User: A histidine on an exposed helix face marks this site on the Hpt domain-containing protein from Lawsonibacter. How does an 81-residue minibinder meet it?

The target is: MEQNRWDALQNAGIDLPDALRRMAGNTELLEKFLMRFPEDDNFGILGRALDGADWDTALIAVHTLKGISGNLGMGRLCQCCCRMVEQLRAGDTAGARASYNELAGVYRALCGALKGGV

The starting binder is: SEDDEEIFEELIEAVRKYAELLDNLHGSGKVVKFYEEKVKKLSPEQRKKAVELYKELKAAGLSEKVIAEFLFFIISAYASN

Structure prediction before any mutation:
């Protein structure tokens, strides 16, 4: 990974040292998953599930996003996902819908940073 | 691909164990069911890509949990319309 791209992703809030550690030091593999992350339909699934009151699908989708964001050093997104998991587990579906706006904003900013590096 | 078929069954089982972990956390069976439905929809090309990714992740020395999380993420995306 080029140093200026590394710096740009760090500035976008990705903890690259932590993500690289989770990837056993494999920079090529980390880059592969970072490039693939914006293609993740789980975010689309989450949004549609929340809109349609499909709470089981929403929980699966946000749990999936939590796992992958944690592995890729996306701490803010992971935190947003953790909050929504807890809201959905507690039956706080109105809270989950309300917190979707912040989660979506964080997600889209990360995707913009990942795509903009070309 | 006789090796690829055996490797595919191995990766599917690893991801199934992750889905079971999530179901245990939520007290449901819906994650395993969701995963099984996605697996049934995989094309031969998607199966091959999943096997190649699994081999790559194992060769990199990642933990089984991390491997299952990445594969679940990818497989969930493969079957989307």
């Amino acid at each position: 990974m080029e140093q200026n791209r590394w710096d740009a992703l760090q500035n976008a809030g990705i903890d690259l040292p932590d993500a690289l550690r989770r990837m056993a030091g494999n920079t090529e593999l980390l880059e592969k998953f970072l490039m693939r992350f914006p293609e993740d339909d789980n975010f689309g699934i989450l949004g549609r599930a929340l809109d349609g009151a499909d709470w089981d699908t929403a929980l699966i989708a946000v749990h999936t996003l939590k796992g992958i964001s944690g592995n890729l050093g996306m701490g803010r997104l992971c935190q947003c996902c953790c909050r929504m998991v807890e809201q959905l587990r507690a039956g706080d579906t109105a809270g989950a819908r309300a917190s979707y706006n912040e989660l979506a904003g964080v997600y889209r900013a990360l995707c913009g940073a990942l795509k903009g590096g070309v | 691909s006789e090796d690829d078929e055996e490797i595919f069954e191995e990766l599917i089982e690893a991801v199934r164990k992750y889905a079971e972990l999530l179901d245990n956390l939520h007290g449901s069976g819906k994650v395993v069911k969701f995963y099984e439905e996605k697996v049934k929809k995989l094309s031969p090309e998607q199966r091959k890509k999943a096997v190649e990714l699994y081999k790559e992740l194992k060769a990199a020395g990642l933990s089984e949990k991390v491997i299952a999380e990445f594969l679940f993420f990818i497989i969930s995306a493969y079957a989307s319309n």

Advisor: That histidine, target H63, touches binder L22 and H26. Binder helices 3 and 4 cover a hydrophobic patch formed by target M23, L29, F33 and I68. Every structure and outcome here is a computed prediction, untested by experiment.

User: Binder F70 lies against target M23, F33, I68, N71 and L72. What does F70W do?

Advisor: The modelled interface is about as good as before, so the start remains the baseline. Tryptophan keeps those neighbours except I68, while binder H26 loses H63. A larger ring seems to offer nothing.

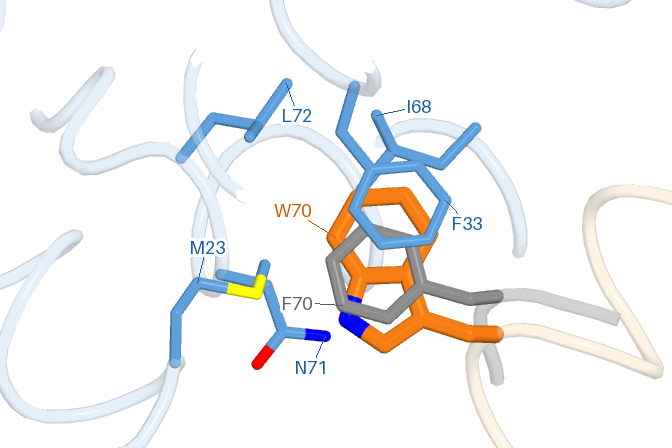
F70W beside target M23, F33 and I68, with the old side chain gray, the new one orange and target residues blue. Throughout, dashed lines are the polar contacts of just the one model drawn; some don't hold up in repeat predictions, and the text doesn't count them.

User: And F70L, in that same spot?

Advisor: The modelled interface improves greatly, and this variant becomes the baseline. Leucine touches only target M23 and F33. Reduced contact doesn't explain the gain, but a compact hydrophobic side chain may seat more easily than either ring.

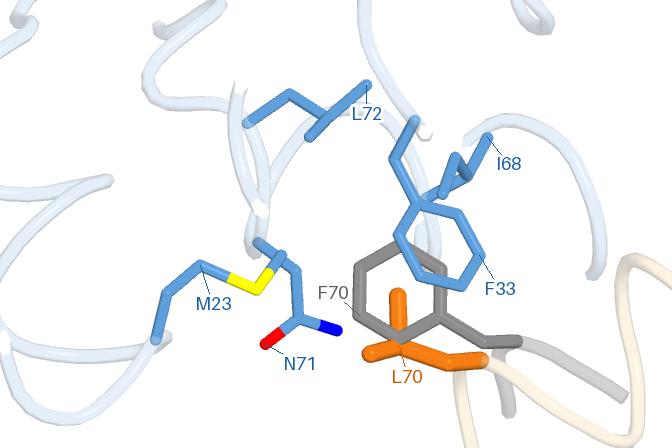
F70L among target M23, F33, I68, N71 and L72.

User: Binder A77, on helix 4, just grazes target D40. What about A77V?

Advisor: It is expected to help, and is carried forward. Valine rests against target E39 and D40, probably covering surface that alanine cannot reach. Binder F73 also gains target F33, though it loses T64.

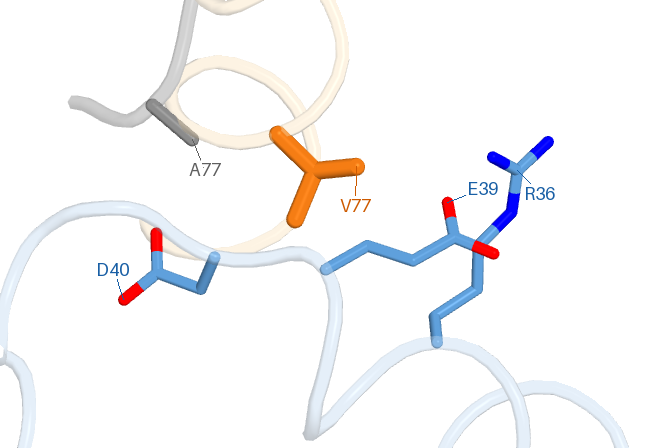
A77V near target R36, E39 and D40.

User: Next come L62V, V66L and V77H. Binder L62, in a loop, touches target M23 and A24, V66 brushes R22 and N71, and V77 meets E39 and D40.

Advisor: The modelled interface deteriorates sharply, so the baseline stands. V62 keeps only M23, L66 leans on R22 and N71, and H77 hydrogen-bonds to D40 but leaves E39. Binder L57 and F73 both lose target F33. Looser hydrophobic packing may be the cost, though no single mutation can be blamed.

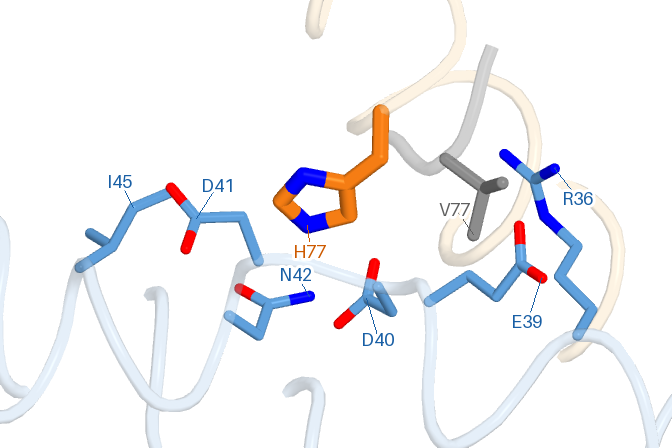
V77H with target E39, D40, D41 and N42.

User: What if L62Y alone replaces that leucine beside target M23 and A24?

Advisor: That is expected to hurt badly, and leucine stays. Tyrosine touches M23 and L29 and hydrogen-bonds to the M23 backbone. These contacts don't account for the drop; perhaps the loop position is particular about side-chain shape.

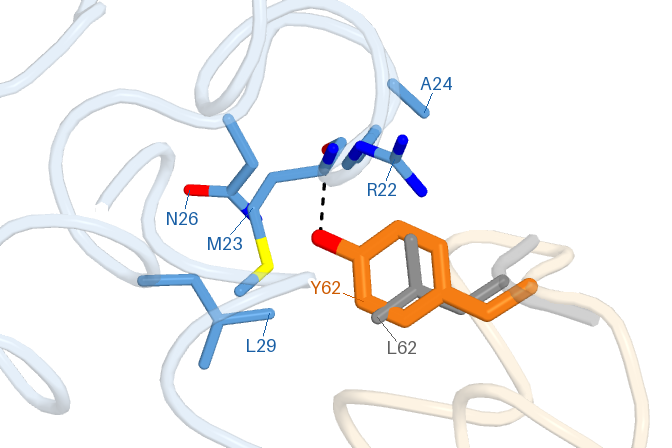
L62Y beside target M23, A24 and L29.

User: How about Y18H, L57M and V66T? Binder Y18 has no lasting target contact, L57 sits on L29 and F33, and V66 skims R22 and N71.

Advisor: Together they improve the modelled interface, and all three enter the baseline. H18 stays off the target, M57 keeps L29 and F33, and T66 hydrogen-bonds to N71. Binder L62 shifts from A24 to L29. A hydroxyl plausibly suits the asparagine's amide, but the credit belongs to the group.

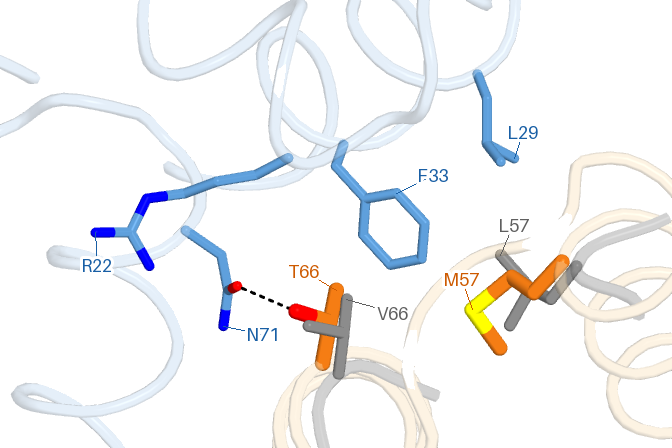
L57M and V66T with target R22, L29, F33 and N71.

User: Now K30A, L62R and S80P. Binder K30 forms a salt bridge with target D56, L62 touches M23 and L29, and S80 touches D41.

Advisor: This variant is expected to hurt severely and is dropped. Its placement is too uncertain to read contacts from. Removing a salt bridge, putting charge beside hydrophobic residues and placing proline in a helix could each contribute.

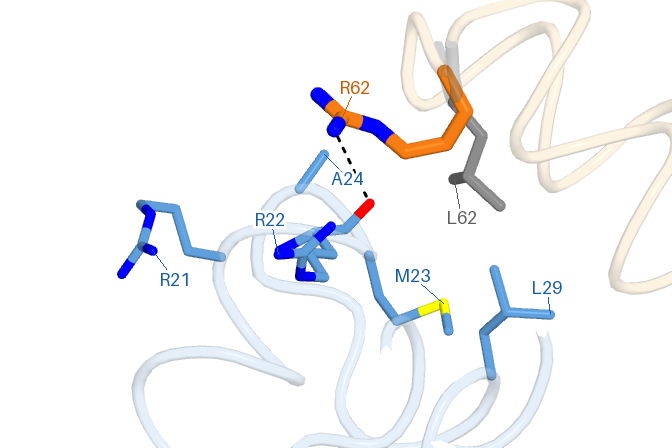
L62R near target R22, M23 and L29.

User: Binder F73 spans target F33, R36, F37, D40 and I68. What happens with F73L?

Advisor: Little changes in the predicted outcome, and the baseline keeps phenylalanine. Leucine gives up R36 and F37 but holds F33, D40 and I68. Hydrophobic cover there may matter more than the ring itself.

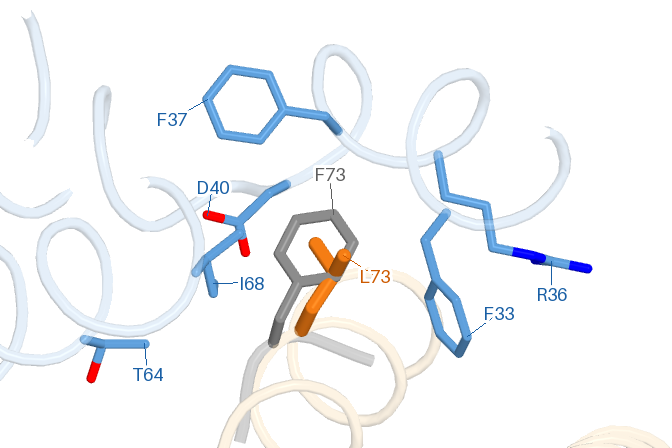
F73L among target F33, R36, F37, D40 and I68.

User: And V51I, where the binder's valine makes no consistent target contact?

Advisor: The modelled interface holds level, so valine remains. Isoleucine doesn't engage the target either, which probably explains the indifference.

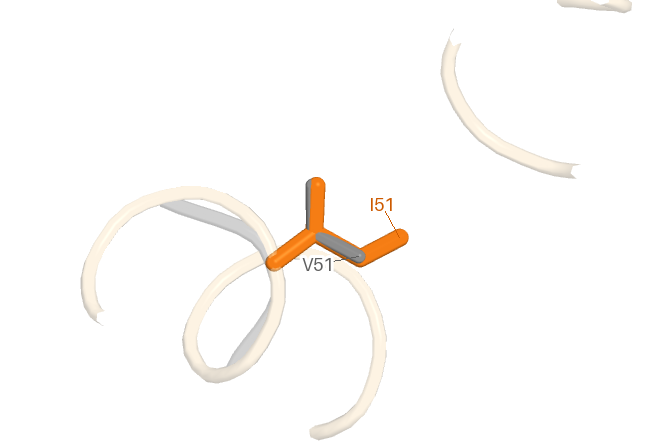
V51I, with no target residue close enough to be drawn.

User: What about S80A, at the binder serine touching target D41?

Advisor: It is expected neither to help nor to hurt, and isn't adopted. Alanine still touches D41, suggesting that the hydroxyl contributes little.

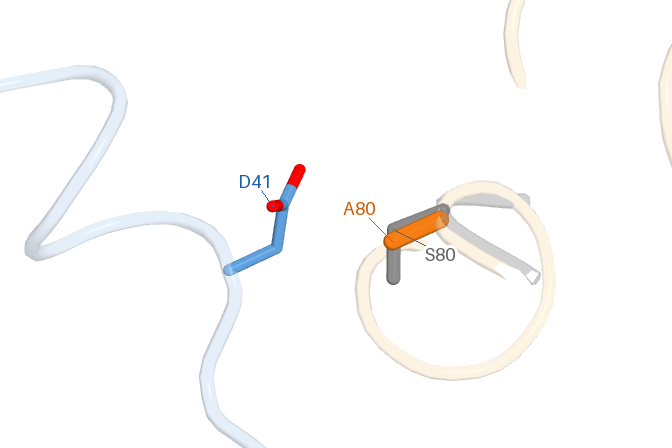
S80A next to target D41.

User: Consider V31I, L53Y and E69A. Binder V31 touches target I60, L53 touches F33, and E69 lies against G67 while hydrogen-bonding to N71.

Advisor: The modelled interface deteriorates, and the baseline is retained. I31 keeps I60, Y53 adds K32 to F33, and A69 keeps G67 without the bond to N71. That missing bond is one possible cause, but the mutations aren't separated.

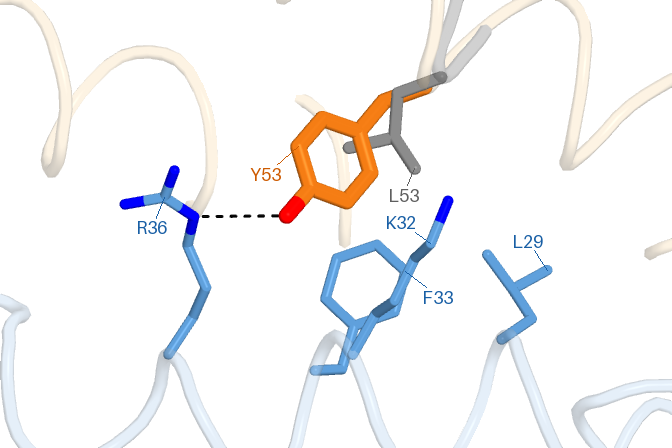
L53Y with target L29, K32, F33 and R36.

User: What of L22F, L62F and S76F? Binder L22 meets target H63, L62 meets M23 and L29, and S76 hydrogen-bonds to N42.

Advisor: They are expected to hurt a great deal, so none is kept. F22 adds L59, F62 keeps its neighbours, and F76 trades the hydrogen bond for packing against N42, I45, I60 and A61. Binder H26 loses H63, and M57 loses L29. The rings may crowd the interface, and the result resembles that of L62Y.

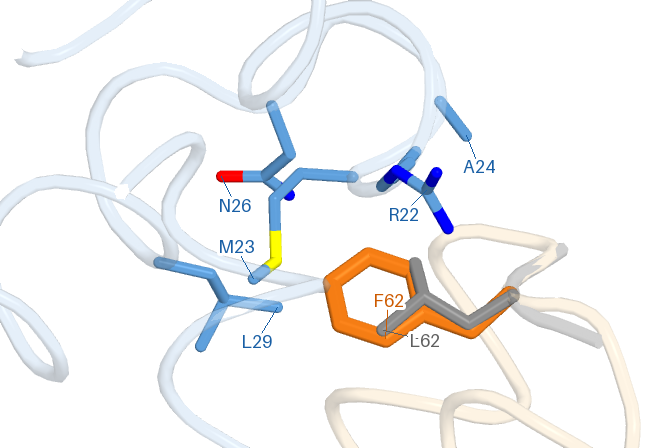
L62F beside target M23, A24 and L29.

User: Then E56N, G61N and F73Y? Binder E56 forms a salt bridge with target K32, G61 grazes A24, and F73 covers F33, R36, F37, D40 and I68.

Advisor: Here the modelled interface deteriorates, leaving the baseline in place. N56 loses the salt bridge and only brushes L29, while N61 still grazes A24. Y73 hydrogen-bonds to D40 and reaches N42 and T64, but leaves F37. The lost charge pair could contribute, as could replacing a flexible loop glycine.

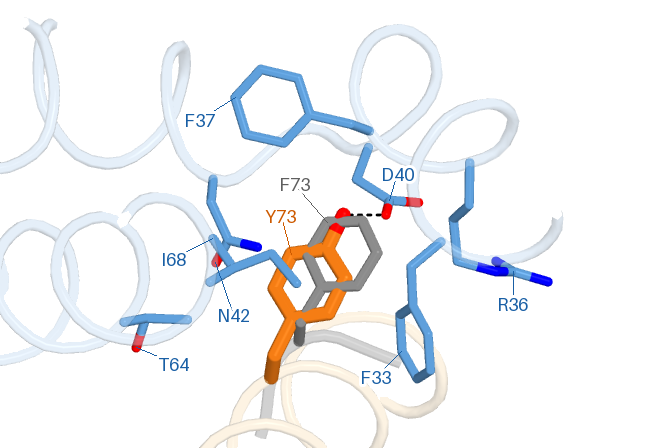
F73Y among target F33, R36, D40, N42 and T64.

User: Binder K49 has no stable target contact. What does reversing its charge with K49E do?

Advisor: The prediction hardly moves, and lysine stays. Glutamate makes only glancing contact with target R36, apparently too little for the opposite charges to matter.

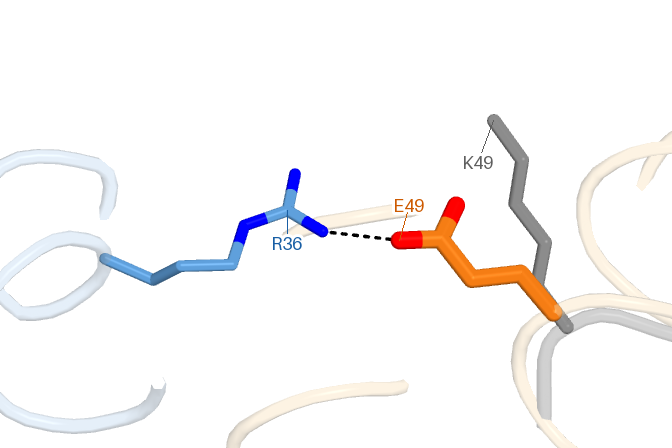
K49E near target R36.

User: And L70P, where the binder's leucine rests on target M23 and F33?

Advisor: The modelled interface deteriorates drastically, so leucine is retained. Proline keeps F33 but loses M23, and binder T66 comes away from N71. Proline cannot donate a backbone hydrogen bond and probably distorts helix 4, so being smaller than a ring isn't enough.

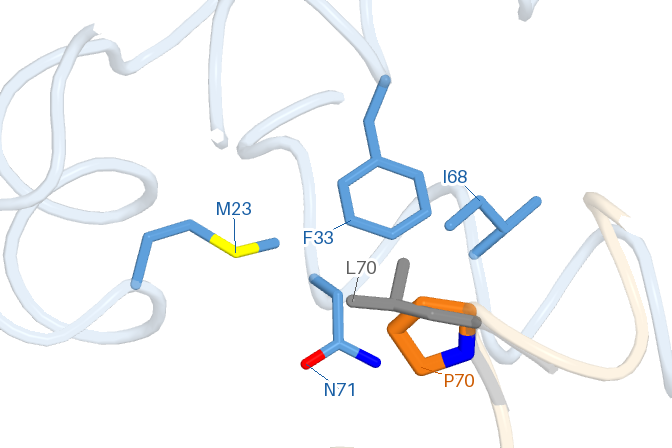
L70P with target M23, F33, I68 and N71.

User: What about H26E, Y35F and E69A? Binder H26 touches target L59 and hydrogen-bonds to H63 and R89, Y35 bonds to T64, and E69 touches G67 and bonds to N71.

Advisor: The combination is expected to hurt and isn't taken up. E26 keeps L59 and forms a salt bridge with R89, but leaves H63. F35 merely skims I60 and T64, and A69 retains only G67. The new charge pair seems not to offset the lost hydrogen bonds, though their individual shares are unknown.

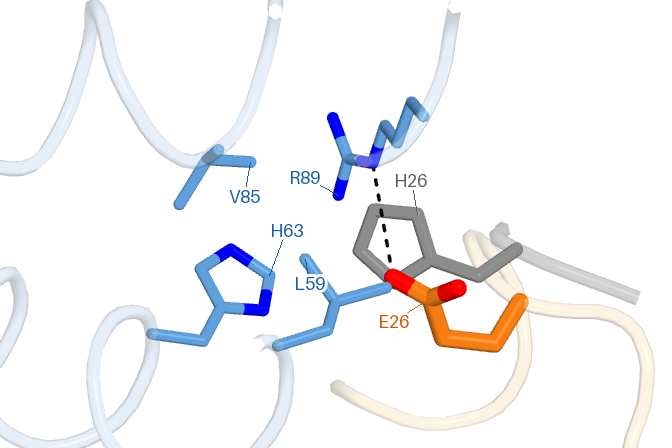
H26E with target L59, H63, V85 and R89.

User: Which design comes out best overall?

Advisor: The baseline carrying Y18H, L57M, V66T, F70L and A77V. Its modelled interface is greatly improved over the start and is predicted with confidence.

Its sequence is: SEDDEEIFEELIEAVRKHAELLDNLHGSGKVVKFYEEKVKKLSPEQRKKAVELYKEMKAAGLSEKTIAELLFFIISVYASN

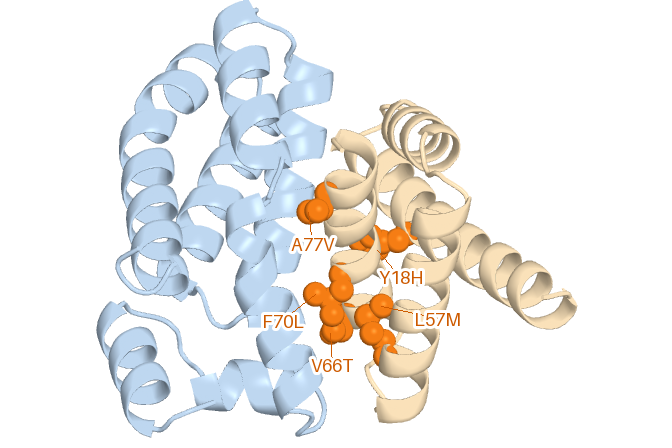
The whole final complex, with the target pale blue, the binder pale orange and side chains that differ from the start as orange spheres.

User: So what does this target want from a binder?

Advisor: The predictions favor hydrophobic side chains of moderate size over target M23, L29 and F33. The clearest case is leucine at binder position 70, supported by L53, M57 and L62. Position 73 takes phenylalanine or leucine, and valine beats alanine at 77, beside target E39 and D40.

Around that patch, the favored design places polar partners: binder H26 with target H63 and R89, K30 with D56, Y35 with T64, E56 with K32, S76 with N42, and T66 and E69 with N71. These were changed only in combinations, so their separate worth is uncertain. The substitutions tried at binder positions 49, 51 and 80 make little difference.

The predictions argue against rings or proline at 70, and against replacing L62, since every variant that does so fares far worse, although only tyrosine is tried alone. They also caution against stripping polar partners or adding bulk merely to touch more of the target.